Substitutions in a minibinder against the acetolactate synthase small subunit

The target is the bacterial acetolactate synthase small subunit.

Target sequence: MSDIQKHFIQVVVENKFGVLSRVAGLFSARGFNIDSLSVAPGIDPTVSQMTIETQGDDHVVEQIVKQLNKLIDVIKVVDLSEFSFLCRETLLIRVNTARPGDREEAFRISEIFRARIVDSSPTTYTIEVTGDTEKIEAILNFLKPLGIKEIIRSGKIAIAREEQHGGHKPSKHSIEGEYSHHR

Starting binder sequence: SENLDKYTNLELMYMSYDRIMAYRANPEIYNPAKFEESKQILIDAIDEGGDLKETLRAIREILQ

Every structure and effect reported here rests on computational prediction rather than measurement.

Mutant 1. Engagement of the target by the p.Tyr14Phe variant is predicted to wane sharply relative to the starting design. Tyr14, on binder helix 1, lies against target Phe142 and hydrogen-bonds to the backbone of target Asn141. Phenylalanine keeps the ring but lacks the hydroxyl, and the mutant cannot be placed reliably on the target, which suggests that a polar group matters here. The starting design remains the current lead.

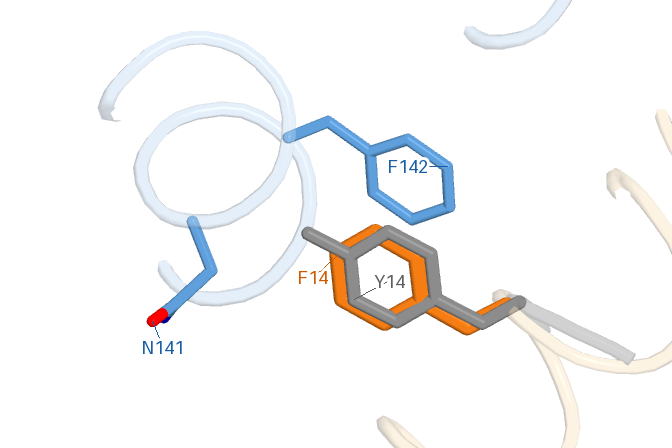
The p.Tyr14Phe site beside target Asn141 and Phe142, with the old side chain in gray, the new one in orange and target residues in blue. Here and below, any dashes link polar atoms that lie close in one sampled model; the description keeps to bonds found in a majority of the models.

Mutant 2. Following p.Ala25Asp and p.Arg60Met, the binder is expected to hold the target far less tightly. Neither Ala25 on binder helix 1 nor Arg60 on helix 3 touches the target consistently, so the contacts do not explain why the mutant lacks a dependable binding mode. Both substitutions are dropped.

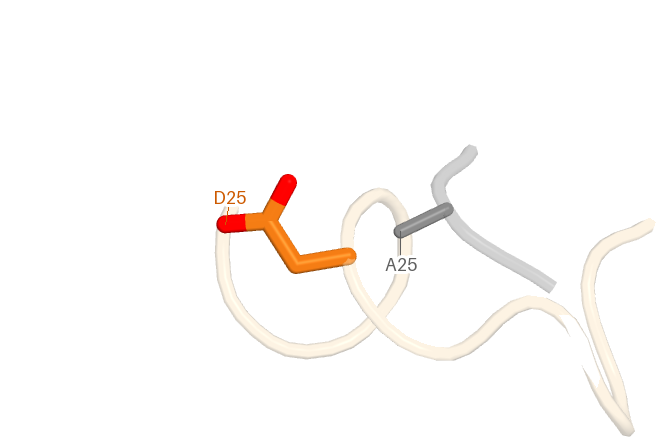
The p.Ala25Asp site, with no target residue near enough to be drawn.

Mutant 3. With p.Met13Tyr and p.Tyr14Phe, the modelled complex shows severely impaired binding. In the current lead, Met13 on helix 1 rests against target Ala138 and Phe142, whereas the mutant has no well-defined placement. Because p.Tyr14Phe causes a large loss alone, the effect of tyrosine at binder position 13 cannot be judged. The pair is not kept.

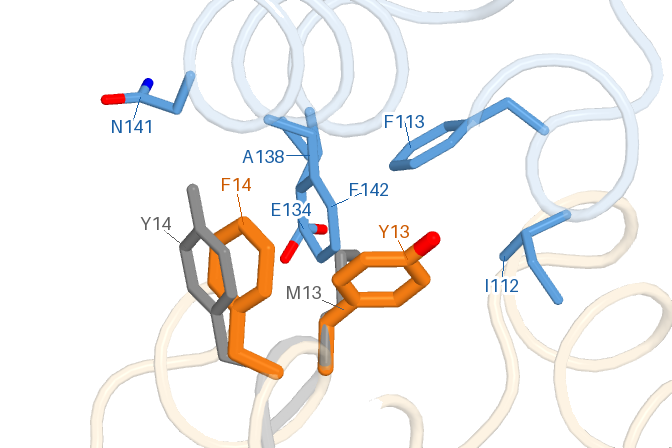
The p.Met13Tyr and p.Tyr14Phe variant laid onto the current lead's pose, near target residues including Ala138, Asn141 and Phe142.

Mutant 4. The p.Ile46Trp variant's predicted affinity for the target decreases greatly. Ile46, on binder helix 2, fits against target Phe113 and Lys135. With tryptophan, no credible bound arrangement emerges, plausibly because the indole is too large for the space that isoleucine fills. The current lead keeps Ile46.

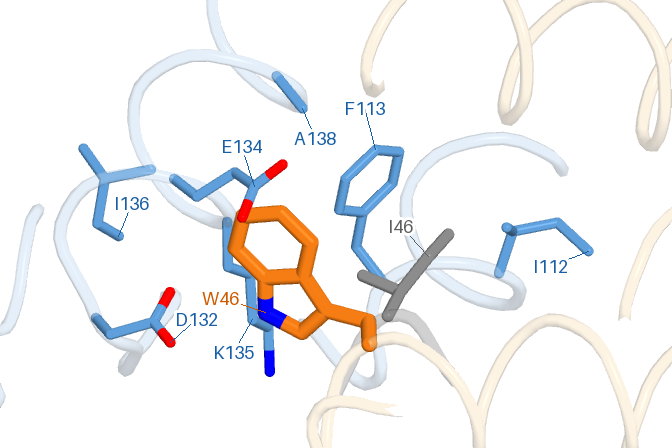
The p.Ile46Trp variant superimposed on the current lead's pose, among target residues including Ile112, Phe113, Lys135 and Ala138.

Mutant 5. Versus the current lead, p.Leu10His is predicted to bind much worse. Leu10, on binder helix 1, contacts target Ala138, Asn141 and Phe142, while the mutant's position is too uncertain for contacts to be assigned. A rigid, polar imidazole ring may be a poor match for this largely nonpolar patch. The substitution is discarded.

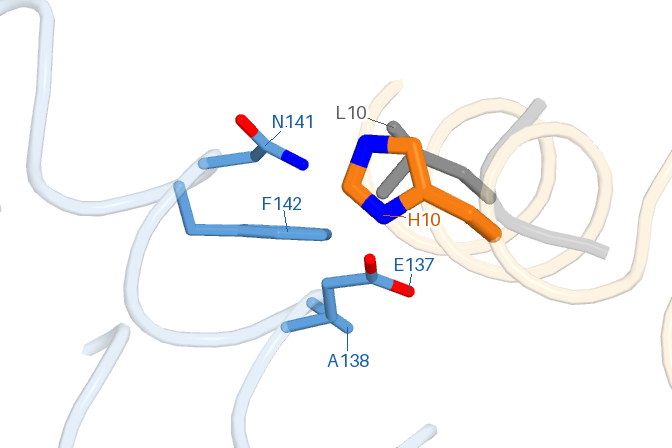
The p.Leu10His site with target Glu137, Ala138, Asn141 and Phe142.

Mutant 6. Engagement of the target by the p.Tyr14Gln variant is computed to intensify greatly. Binder Gln14 still lies against target Phe142 but gives up the tyrosine's hydrogen bond to the target Asn141 backbone. Along the same helix, binder Met13 gains packing against target Glu134, and binder Tyr17 against target Glu105. The lost hydrogen bond is therefore dispensable. Taken with mutant 1, this suggests that the position suits a polar side chain, and that a slimmer, flexible one lets helix 1 settle more favorably. This mutant becomes the current lead.

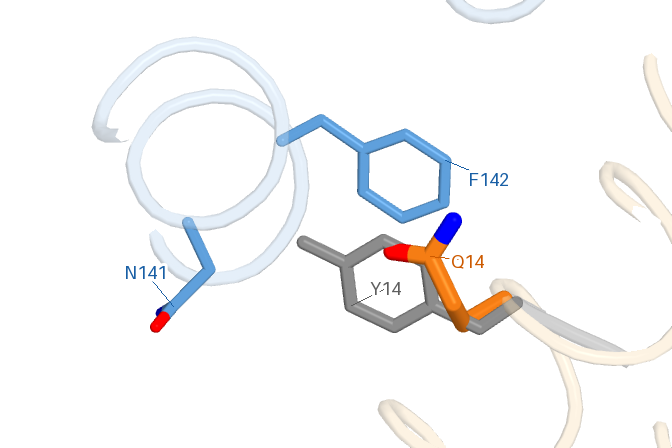
The p.Tyr14Gln site with target Asn141 and Phe142.

Mutant 7. Following p.Arg24Glu and p.Ile43Gln, the binder is expected to bind the target more tightly. Arg24, on binder helix 1, sits near the like-charged target Arg108 in the starting design and has no stable contact in the current lead. Glutamate reverses the charge and forms a salt bridge with that arginine. On binder helix 2, Ile43 touches target Glu111, Ile112 and Arg114, and glutamine keeps the latter two contacts while hydrogen-bonding to the Glu111 backbone. Binder Tyr17 also gains contact with target Ile109, and binder Met21 with target Ile112. Either new polar interaction could contribute, but their effects are not separated. Both substitutions join Gln14 in the new current lead.

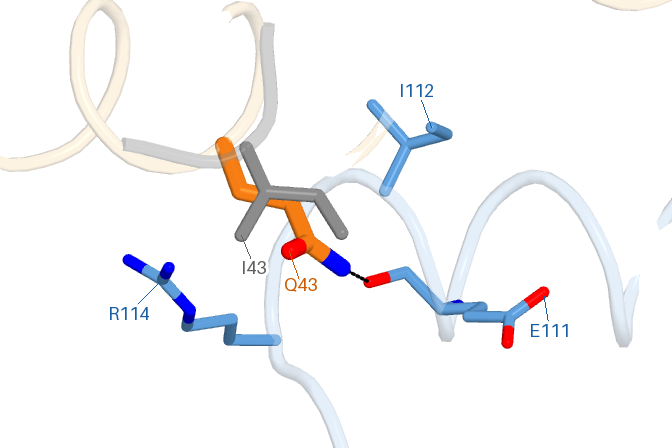
The p.Ile43Gln site with target Glu111, Ile112 and Arg114.

Mutant 8. With p.Gln14Lys and p.Gln43Arg, the modelled complex shows essentially unchanged binding. Binder Lys14 leans on target Phe142 as glutamine does, consistent with a preference for flexible, polar side chains there. Binder Arg43 stays against target Ile112 and Arg114, trades the hydrogen bond to target Glu111 for a salt bridge, and adds a backbone hydrogen bond to target Arg114. It also brings a positive charge near that arginine, which may offset any gain. Neither substitution is carried forward.

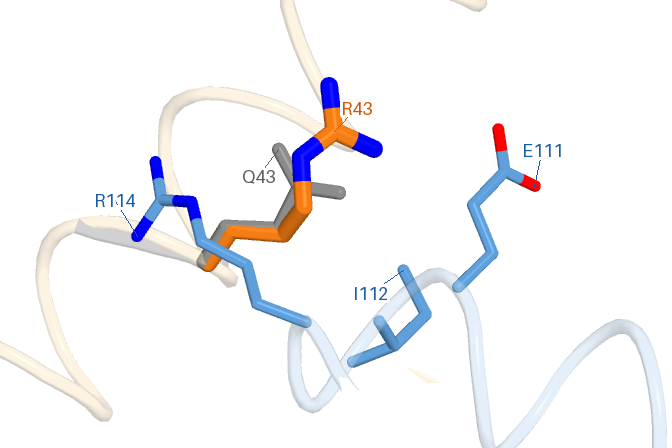
The p.Gln43Arg site with target Glu111, Ile112 and Arg114.

Mutant 9. The p.Leu10Thr variant's predicted affinity is roughly maintained. Binder Thr10 preserves the contacts with target Ala138 and Asn141 but no longer reaches Phe142. Meanwhile, binder Met13 picks up target Phe113, and binder Met21 loses target Ile112. Some polarity is thus tolerated at position 10, so the loss with histidine, seen in an earlier background, may owe more to shape than to polarity. The current lead retains Leu10.

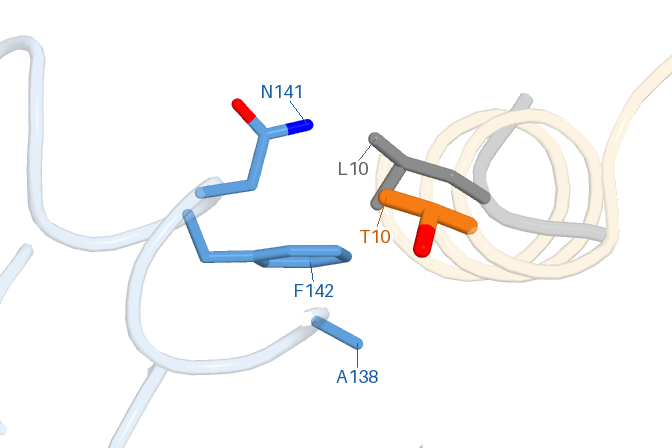
The p.Leu10Thr site with target Ala138, Asn141 and Phe142.

Mutant 10. Versus the current lead, the combination of p.Lys39Phe and p.Asp47Gln is predicted to bind far worse. On binder helix 2, Lys39 forms a salt bridge with target Glu111, and Asp47 pairs with target Arg114 and Lys135. Phenylalanine preserves the lysine's packing against target Glu111 and Ile112 but not its charge, and glutamine offers only a hydrogen bond to target Lys135. The binder shifts, its Tyr17 leaving target Ile109 and its Met21 leaving target Arg108 and Ile112. The salt bridges probably help hold the binder in register, although neither substitution can be blamed alone. Both are dropped.

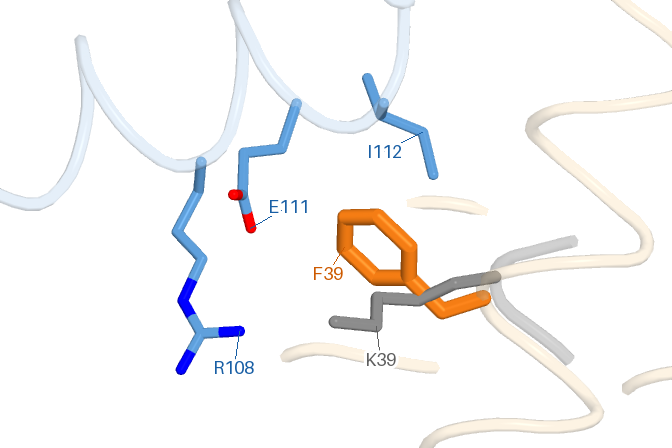
The p.Lys39Phe site with target Arg108, Glu111 and Ile112.

Mutant 11. Engagement of the target by the variant carrying p.Leu10Pro and p.Tyr17Glu is predicted to fall steeply. In the current lead, Leu10 covers the patch around target Ala138, while binder Tyr17 hydrogen-bonds to target Glu105 and nestles among Glu105, Arg108, Ile109, Ile112 and Phe142. The mutant yields no trustworthy complex. Proline may distort helix 1, and glutamate removes a broad aromatic surface while putting negative charge near target Glu105. Either could account for the loss, and neither is kept.

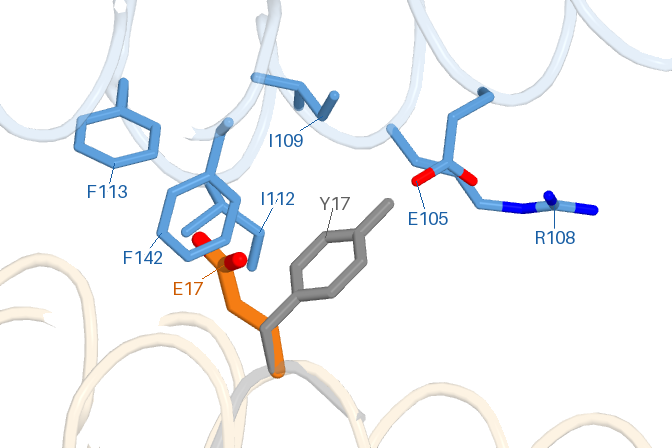
The p.Tyr17Glu site, with the variant laid onto the current lead's pose, beside target Glu105, Arg108, Ile109, Ile112, Phe113 and Phe142.

Mutant 12. Following p.Lys39Arg and p.Ile46Phe, the binder is expected to bind less tightly. Despite its conserved charge, binder Arg39 makes no salt bridge with target Glu111 and touches only target Ile112. Binder Phe46 keeps target Phe113 and reaches Ile112 and Phe142 but loses Lys135, and binder Met21 parts from target Ile112. The added aromatic packing apparently does not make up for what is lost, though the share of each substitution is unknown. The current lead stands.

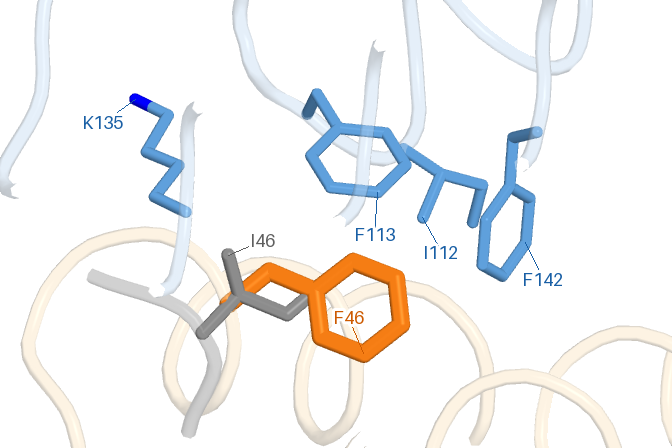
The p.Ile46Phe site with target Ile112, Phe113, Lys135 and Phe142.

Mutant 13. After p.Glu24Asp, the modelled complex shows about the same binding. The shorter aspartate loses the salt bridge to target Arg108 and finds no other lasting partner. That bridge therefore seems to add little, and any benefit from binder position 24 in mutant 7 may come from removing the positive charge. Glu24 stays in the current lead.

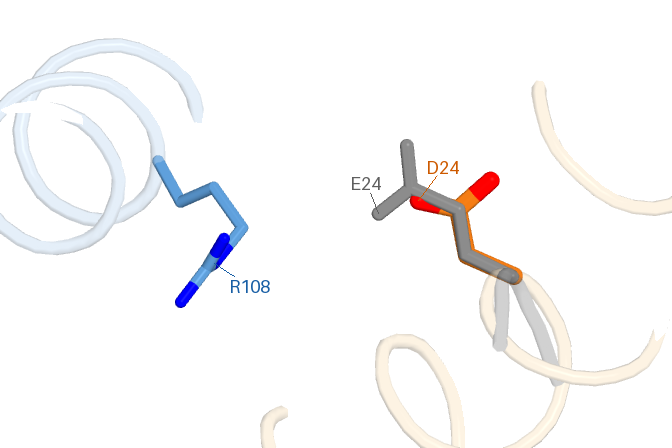
The p.Glu24Asp site with target Arg108.

Mutant 14. With p.Gln14Trp and p.Met21Gln, predicted affinity for the target decreases greatly. In the current lead, Gln14 meets target Phe142, and Met21, further along helix 1, lies across target Arg108 and Ile112. How the mutant would sit on the target is unresolved. A bulky ring at position 14 would fit the poorer predictions for tyrosine and phenylalanine, but replacing the nonpolar methionine with an amide may also be costly. The pair is discarded.

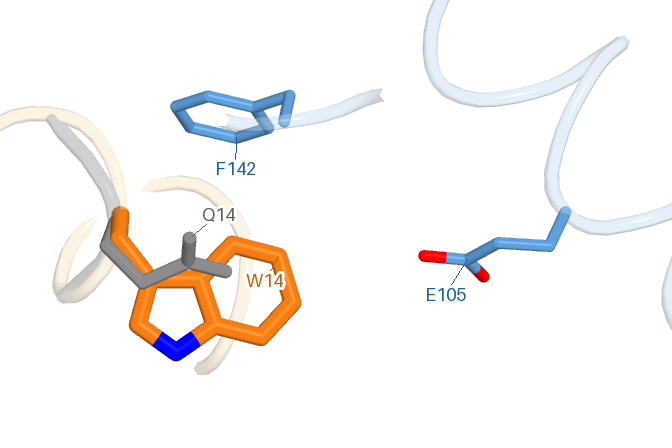
The p.Gln14Trp site, with the variant superimposed on the current lead's pose, beside target Glu105 and Phe142.

Mutant 15. Versus the current lead, p.Gln14Leu together with p.Ile46Leu is computed to bind much worse. Binder Leu14 still touches target Phe142, and binder Leu46 keeps target Phe113 while exchanging Lys135 for Ile112. Binder Gln43 gains a hydrogen bond to target Arg114, and binder Met21 loses target Ile112. These modest changes do not explain so large a drop. Lost polarity at position 14 and altered branching at position 46 are both candidates, and neither substitution is retained.

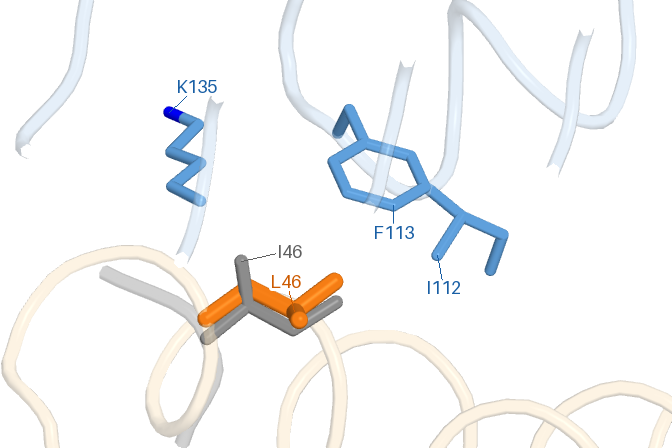
The p.Ile46Leu site with target Ile112, Phe113 and Lys135.

Mutant 16. Engagement of the target by the p.Gln43Arg variant is predicted to persist largely unchanged. Binder Arg43 remains against target Ile112 and Arg114, and replaces the hydrogen bond to target Glu111 with a backbone hydrogen bond to Arg114, whose like charge is again close. The salt bridge seen in mutant 8 is absent. Binder Met21 loses target Ile112, as in mutant 9, so that contact appears expendable. The current lead keeps Gln43.

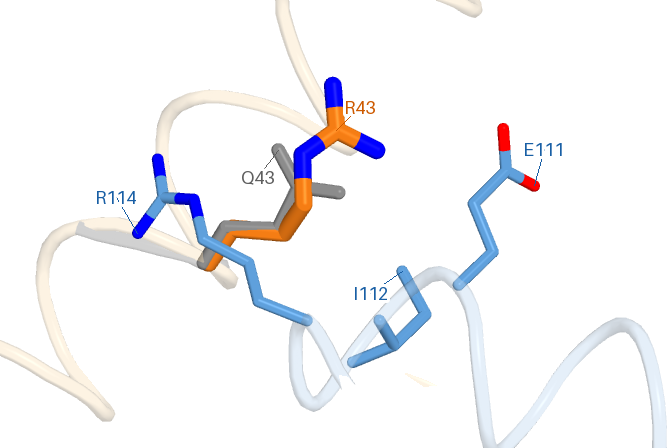
The p.Gln43Arg site beside target Glu111, Ile112 and Arg114.

The best design overall is mutant 7, which carries p.Tyr14Gln, p.Arg24Glu and p.Ile43Gln. Its interface is modelled with confidence, and it is predicted to bind far better than the starting design.

Final binder sequence: SENLDKYTNLELMQMSYDRIMAYEANPEIYNPAKFEESKQILQDAIDEGGDLKETLRAIREILQ

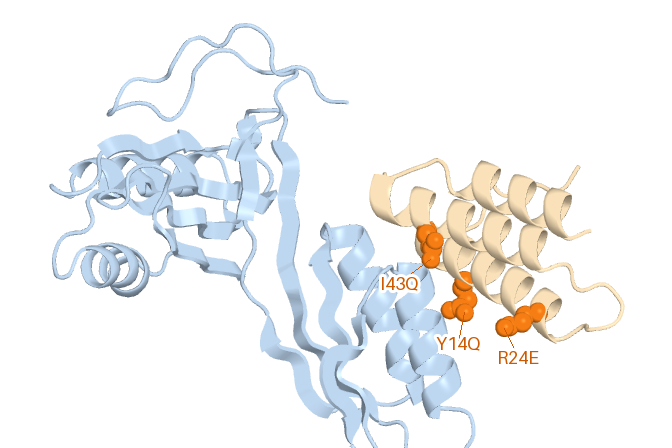
The whole final complex, with the target in pale blue, the binder in pale orange and the side chains from p.Tyr14Gln, p.Arg24Glu and p.Ile43Gln as orange spheres.

The predictions favor a binder whose first two helices cover the nonpolar surface formed by target Ile112, Phe113, Ala138 and Phe142 and complement the charges around it. Binder Leu10, Met13, Tyr17, Met21, Leu42 and Ile46 supply the central packing, with Tyr17 also hydrogen-bonding to target Glu105. Position 10 accepts leucine or threonine. Position 46 is best left as isoleucine, although only tryptophan is tested there alone. The clearest gain comes from glutamine at binder position 14, beside target Phe142, where the similarly flexible and polar lysine also appears acceptable.

At the rim, the favored design pairs binder Lys39 with target Glu111, binder Asp44 and Asp47 with target Arg114, Asp47 also with target Lys135, and binder Asn9 with target Glu134. Glutamate or aspartate serves at binder position 24, and glutamine or arginine at 43. The predictions argue against phenylalanine at 14, histidine at 10 and tryptophan at 46. With less certainty, because the evidence comes from paired substitutions, they also disfavor other hydrophobic residues at 14, proline at 10, an acid at 17 and loss of the helix 2 salt bridges.